The target is a MarR-type helix-turn-helix protein from Hoyosella, and the sequence used here may be just one domain of it. The binding site combines a mostly helical stretch near its N-terminus, a positively charged patch and its C-terminal end. The binder is a helical miniprotein of 91 residues.

The target sequence is: MAHALVPAEIADHTTCLLLRLGQVTYKLTEDVLAPFGLRTRHYTVLKALAASGPDGQHALGTKLRIDPATMVSVVDDLESLSCAERNRDPRDRRRVLVSITDKGRDLIGRADSALTELNDTLLVELTGGQRGDLHEILNKLCSGETMPAAFDQLRG

The starting binder is: PATYREAAEAIKDLAEEAKRNPRISPEVKSLAALLAYNAQWVVDDPDEYGAEQSLFQAKMIVRRADPGGVESIRRRVEELEREVRELKRRR

The predicted pose of the binder on its target:
């Protein structure tokens, strides 16, 4: 193979494989989302709003591990796309609630379909059983204690 | 650094310096070699994700190294962290 994603001299490190695959899949995900006018962080915010309903902009950013300045930019972009709205919280006027719109729900539905197609393409060499095992392993790492704590300590 | 490419170039230089540092353990030097590869990939095709990942790797190197041996590198990583944060604030 002329160009393996990870050079043989460092391929023994599982974290190196994860890092490289993350870089590649991030770029490909950005390419899939671009025609929708979305970046990955827009998609993440819209999915969270669709799943959990309206939320404070700061609280949402904390939940998603997105810094406050980036959250302002993301929500501004989503309002420009008519996919999200900012309104004053009727229970606390100092607080701004962010809500997904019907257009936003439709957009992430179409984005989800496109991302599913990307996933099927990228994992074509894996059996269905291997895909299930991989998903479960990755989910365990994401929802465990070690990786989130390490990330939070490094960013901030 | 005015761009993610420039941030990645600085991180790559830091990784190459760490590989040469006699006070850094072989284990941490292996992490530095990995970072040099990853930073170069970001230099070749810059984006926010790659630059942040490279910075996270650099911070890991500093944390695993003995503090007395990497003070210069640690200061540079802290400086890069502020600069990447500033780049993220731009559109």
């Amino acid at each position: 193979m002329a160009h393996a994603l990870v050079p043989a001299e460092i391929a023994d490190h599982t974290t190196c494989l994860l890092l490289r695959l993350g870089q590649v899949t991030y770029k490909l995900t950005e390419d899939v989302l671009a025609p929708f006018g979305l970046r990955t962080r827009h998609y993440t915010v819209l999915k969270a709003l669709a799943a959990s309903g309206p939320d404070g902009q700061h609280a949402l950013g904390t939940k998603l591990r997105i810094d406050p300045a980036t959250m302002v930019s993301v929500v501004d972009d989503l309002e420009s796309l008519s996919c999200a709205e900012r309104n004053r919280d009727p229970r606390d006027r100092r607080r701004v609630l962010v809500s997904i719109t019907d257009k936003g729900r439709d957009l992430i539905g179409r984005a989800d379909s496109a991302l599913t197609e990307l996933n099927d393409t990228l994992l074509v060499e894996l059996t269905g059983g291997q895909r299930g095992d991989l998903h479960e392993i990755l989910n365990k790492l994401c929802s465990g204690e070690t990786m989130p704590a390490a990330f939070d300590q490094l960013r901030g | 650094p005015a761009t993610y490419r420039e941030a990645a170039e600085a991180i790559k230089d830091l990784a190459e310096e760490a590989k040469r540092n006699p006070r850094i353990s072989p284990e941490v030097k292996s992490l530095a070699a990995l970072l040099a590869y990853n930073a170069q990939w970001v230099v070749d095709d810059p984006d926010e994700y790659g630059a942040e990942q490279s910075l996270f790797q650099a911070k890991m190197i500093v944390r695993r190294a003995d503090p007395g041996g990497v003070e210069s590198i640690r200061r540079r990583v802290e400086e890069l962290e502020r600069e990447v944060r500033e780049l993220k604030r731009r559109r």

All structures and changes in binding described here are predictions, not measurements. Each variant is built on, and compared with, the best design so far, called the reference.

What does Y49V, in the binder's third helix, do? The variant underperforms in silico. Tyr49 lies against the target's Gly22, Gln23 and Tyr26, whereas with valine the binder cannot be placed reliably. Valine branches close to the backbone, which may be awkward at this point in the helix.

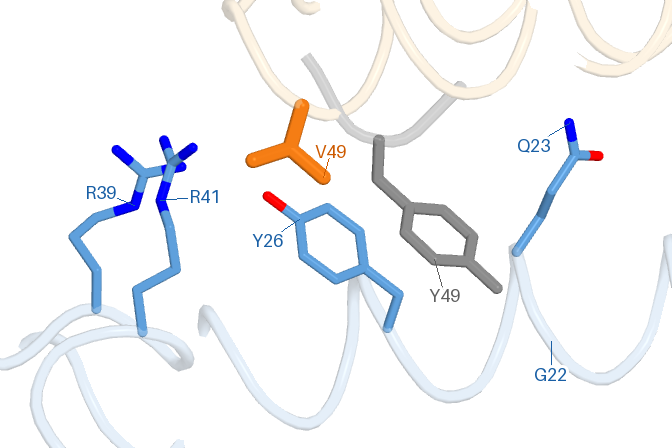
Y49V is shown with target Gly22, Gln23 and Tyr26, with the old side chain in gray, the new one in orange and the target's residues in blue. In every panel, a dashed line is a polar contact in that particular model; the text counts only contacts that most of the models share.

How does the slightly larger isoleucine of Y49I fare? It too is a poorer predicted binder, again without a trustworthy docked arrangement. Isoleucine shares valine's beta branch, so shape is a plausible common cause.

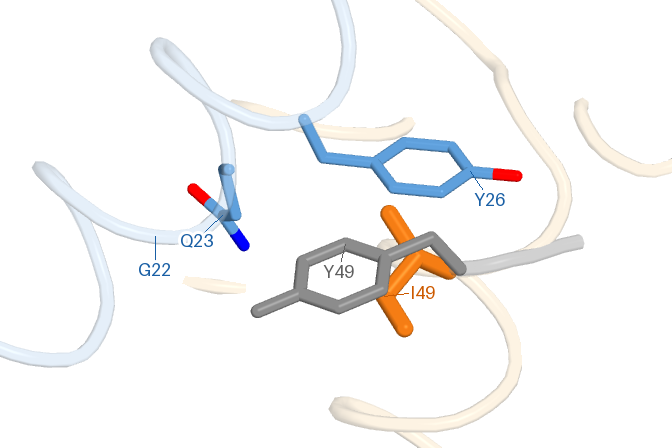
Y49I is shown with target Gly22, Gln23 and Tyr26.

What about N38T, in the second helix? This replacement is computed to be favorable and enters the reference. Both asparagine and threonine touch the target's Leu19, but threonine offers a methyl group, which probably suits that nonpolar neighbor. The binder's Trp41 also gains contact with the target's Ile10.

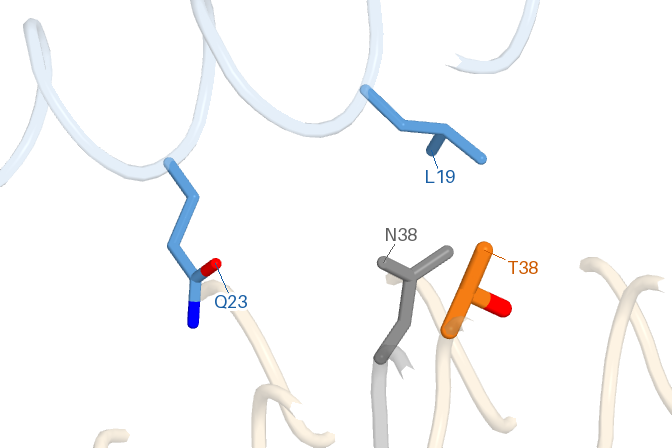
N38T is shown with target Leu19 and Gln23.

Does Y49F, which removes only a hydroxyl, make a difference? Predicted binding is essentially unchanged, and the reference stays. Phenylalanine covers the target's Gly22, Gln23 and Tyr26 just as tyrosine does, so the hydroxyl appears dispensable.

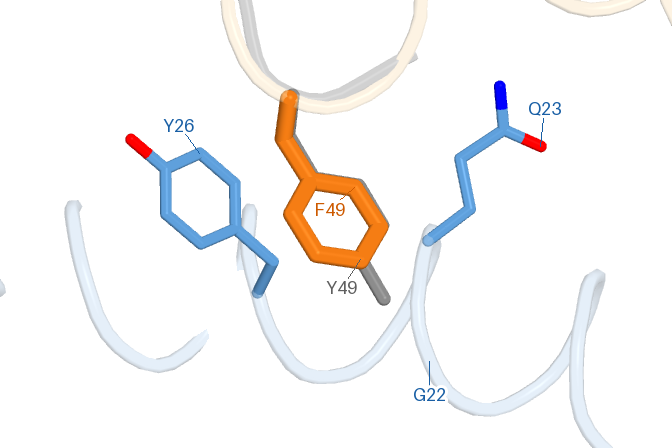
Y49F is shown with target Gly22, Gln23 and Tyr26.

What happens with D47E, in the loop before the third helix? It is predicted to destabilize the complex severely. Asp47 forms a salt bridge with the target's Lys27, while the glutamate variant has no dependable binding geometry. The charge is the same, which suggests that aspartate's length or its fit in the loop matters.

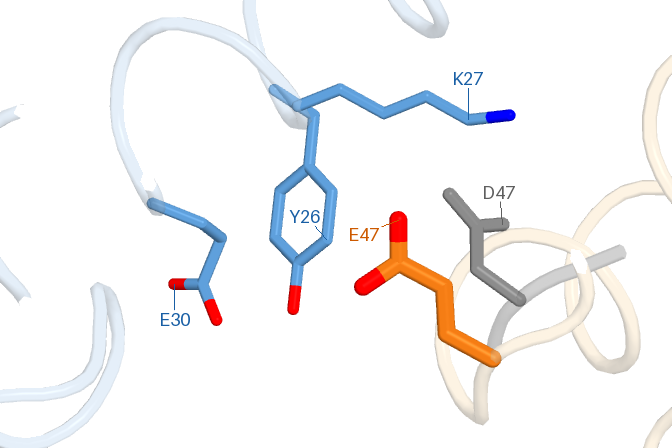
D47E is shown with target Tyr26, Lys27 and Glu30.

What follows from E48R, a charge reversal at the start of the third helix? The variant is a far poorer predicted binder. Glu48 pairs with the target's Arg39 and Arg41. An arginine here would face like charges, and that repulsion may be why no convincing complex emerges.

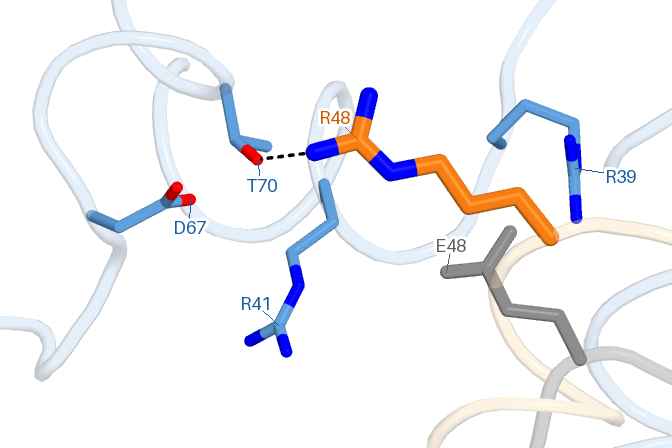
E48R is shown with target Arg39, Arg41, Asp67 and Thr70.

How does the loop respond to D47L? It underperforms in silico by a wide margin, and the binder's placement becomes uncertain. Leucine roughly resembles aspartate in outline but cannot form the salt bridge to the target's Lys27. Together with D47E, this suggests that neither shape nor charge suffices alone.

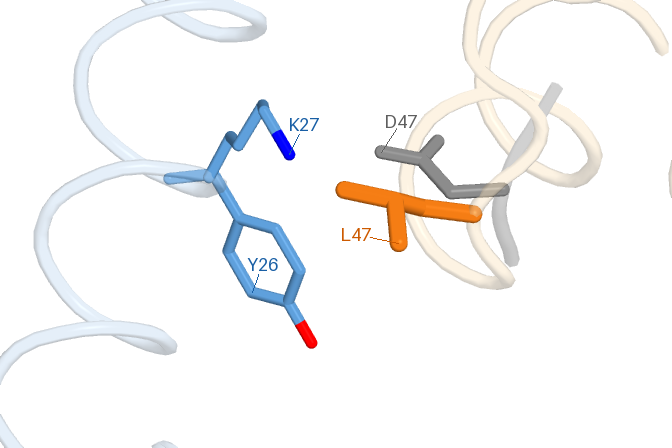
D47L is shown with target Tyr26 and Lys27.

What is the effect of R63Q, farther along the third helix? It is computed to be about neutral and is not kept. Arg63 hydrogen-bonds to the target's Gln153, whereas glutamine only grazes Gln153 and Leu154. That bond seems to contribute little.

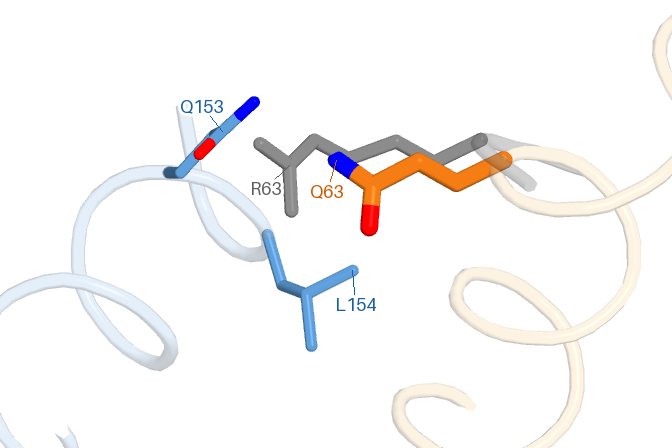
R63Q is shown with target Gln153 and Leu154.

And L34M, in the second helix? The variant performs much like the reference in silico, so leucine stays. Either hydrophobic side chain rests against the target's Cys16. Elsewhere, the binder's Gln57 reaches the target's Leu19, and its Arg91 loses a salt bridge to the target's Asp77.

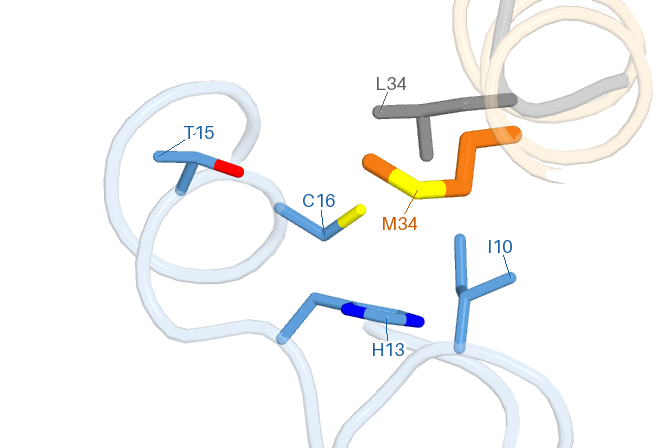
L34M is shown with target Ile10, His13 and Cys16.

Where does W41Q, later in the same helix, lead? It is computed to be unfavorable. Trp41 spans the target's Val6, Ile10 and Arg20. Glutamine still touches Arg20 and adds a hydrogen bond to it, but lets go of Val6 and Ile10. The new bond apparently cannot repay the lost hydrophobic contact.

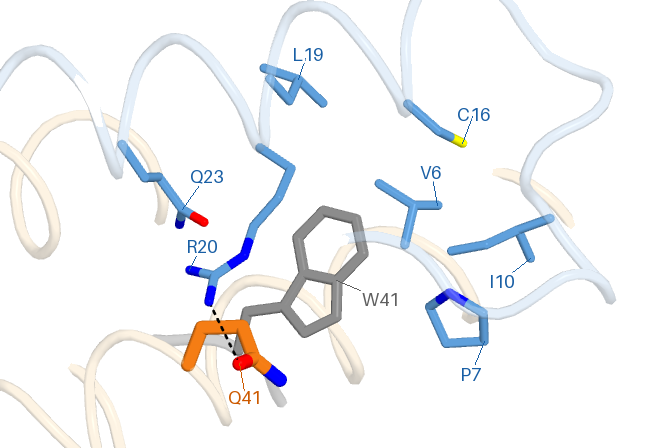
W41Q is shown with target Val6, Ile10 and Arg20.

What does shortening an acidic side chain with E48D do? The replacement is predicted to stabilize the complex and joins N38T in the reference. Aspartate keeps the salt bridges to the target's Arg39 and Arg41, and now also touches and hydrogen-bonds to its Tyr26. The shorter chain seems to put the carboxylate where it can serve both the arginines and the tyrosine.

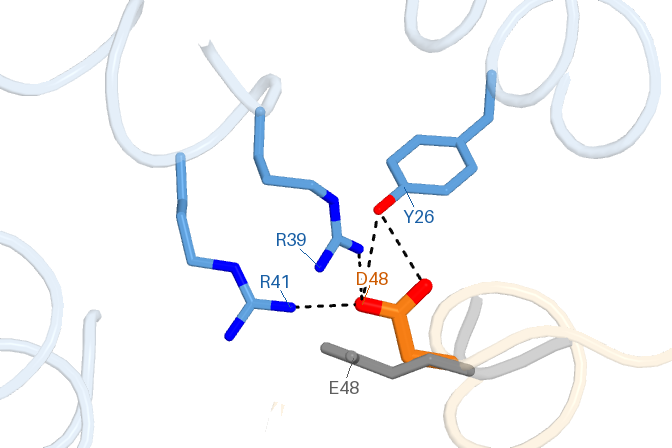
E48D is shown with target Tyr26, Arg39 and Arg41.

Does R91S, at the binder's C-terminus, change anything? Computed binding hardly moves, and the reference stands. Arg91 only brushes the target's Arg39, while Ser91 makes a backbone hydrogen bond with its Arg41. The binder's Thr38 meanwhile loses contact with the target's Leu19, so gains and losses may cancel.

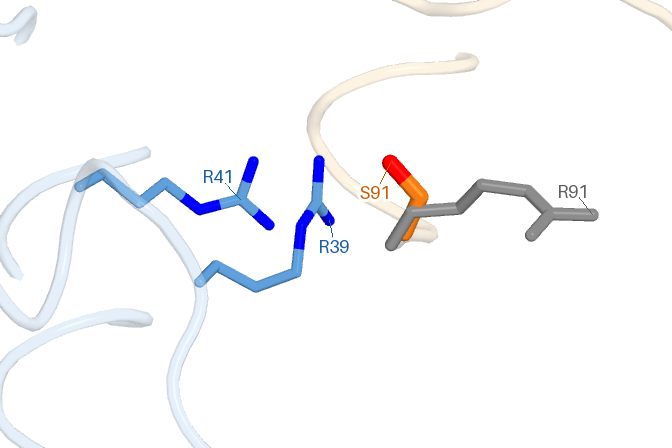
R91S is shown with target Arg39 and Arg41.

How does Y37K+Y49F, with replacements in the second and third helices, compare? It is neither a better nor a poorer predicted binder, and is set aside. Tyr37 sits against the target's Pro7 and Ile10, while lysine makes only glancing contact with Glu9 and Ile10. Phe49 again preserves the contacts of Tyr49.

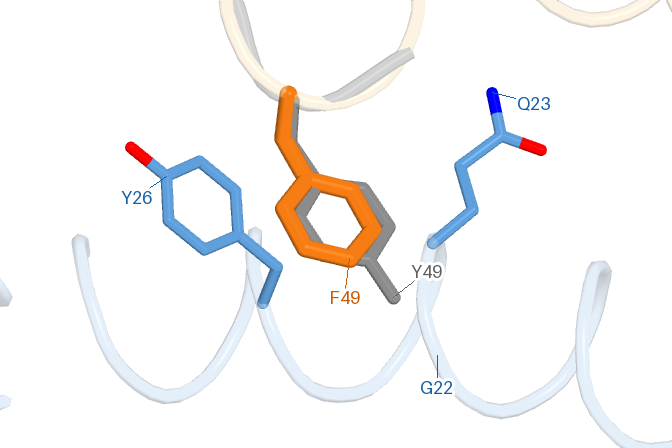
The Y49F replacement of this pair is shown with target Gly22, Gln23 and Tyr26.

What does Y37K do by itself? It is computed to be roughly neutral, and tyrosine remains. Lysine gives up the target's Pro7 and scarcely reaches Ile10, so the ring at position 37 looks less important than that of Trp41 on the same helix.

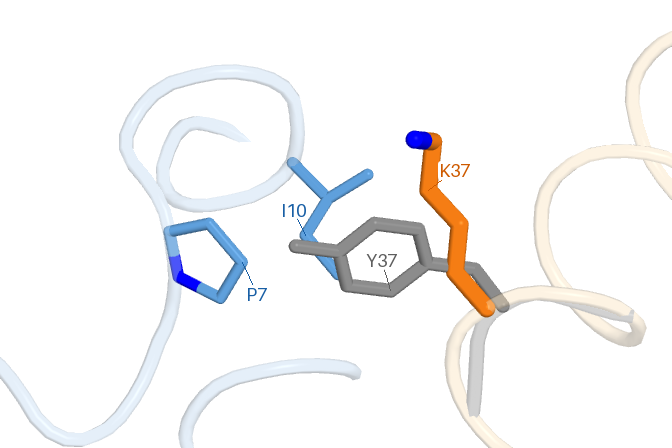
Y37K is shown with target Pro7 and Ile10.

What comes of F56L+R91S, in the third helix and at the C-terminus? The pair outperforms the reference in silico, and both replacements are carried forward. Phe56 meets the target's Phe151, Leu154 and Arg155, and leucine retains Phe151 and Leu154. Ser91 only skims the target's Arg41. Since R91S alone makes little difference, F56L is the likelier contributor, though it is not tested separately and the contacts do not explain the gain.

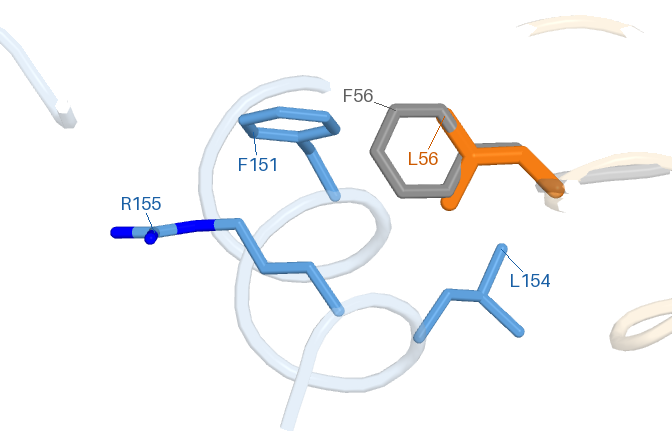
The F56L replacement of this pair is shown with target Phe151, Leu154 and Arg155.

What does proline do in the loop, with D47P? The replacement is computed to be strongly unfavorable, leaving no credible bound model. In this reference, Asp47 lies against the target's Tyr26 and Lys27 and forms a salt bridge with the lysine. Proline removes the charge and constrains the backbone, and either could be responsible.

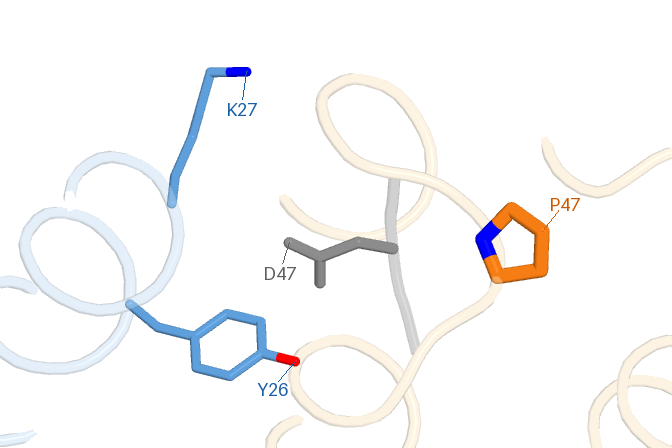
D47P is shown with target Tyr26 and Lys27.

How does Y49N, a small polar residue in place of a ring, fare? It is a better predicted binder and becomes the reference. Asparagine keeps contact with the target's Tyr26 but not with Gly22 or Gln23. Elsewhere, the binder's Leu34 gains the target's His13, Leu56 gains Arg155, and Met60 gains Leu154, so the binder may be settling in a little differently. A ring is evidently not required. Asparagine, like tyrosine and phenylalanine, lacks the beta branch of valine and isoleucine, although those two were tried on an earlier reference.

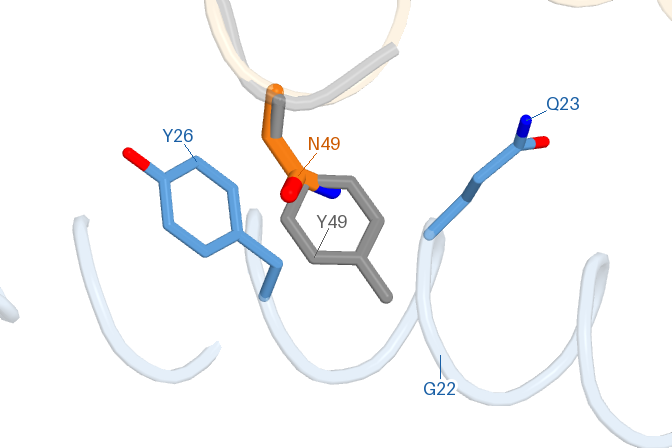
Y49N is shown with target Gly22, Gln23 and Tyr26.

The best design overall is N38T+E48D+Y49N+F56L+R91S. It is a far better predicted binder than the starting design, and its interface is modelled with confidence.

Its sequence is: PATYREAAEAIKDLAEEAKRNPRISPEVKSLAALLAYTAQWVVDDPDDNGAEQSLLQAKMIVRRADPGGVESIRRRVEELEREVRELKRRS

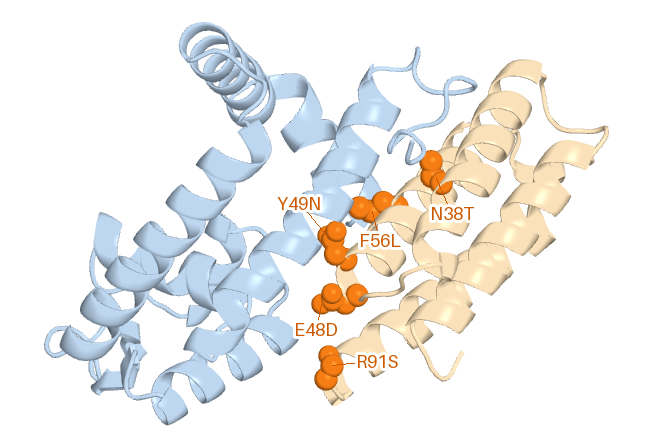
The final complex is shown with the target in pale blue, the binder in pale orange and the side chains that differ from the start as orange spheres.

For this target, the predictions favor short acidic side chains facing its basic patch: binder Asp47 against Lys27, and Asp48 against Arg39, Arg41 and Tyr26. The binder's Asp45 also pairs with Lys27, though it is never varied. Toward the target's N-terminus, they favor a large hydrophobic residue, Trp41, covering Val6, Ile10, Leu19 and Arg20, with Thr38 alongside on Leu19. Position 49 does best as asparagine beside the target's Tyr26 and also accepts an aromatic ring. Leu56, favored in combination with Ser91, supplies nonpolar contact to the target's Phe151 and Leu154. Binder positions 34, 37, 63 and 91 tolerate the replacements tried. The changes to avoid, as computed, are glutamate, leucine or proline at 47, a positive charge at 48, beta-branched valine or isoleucine at 49, and trading Trp41 for a smaller polar residue such as glutamine.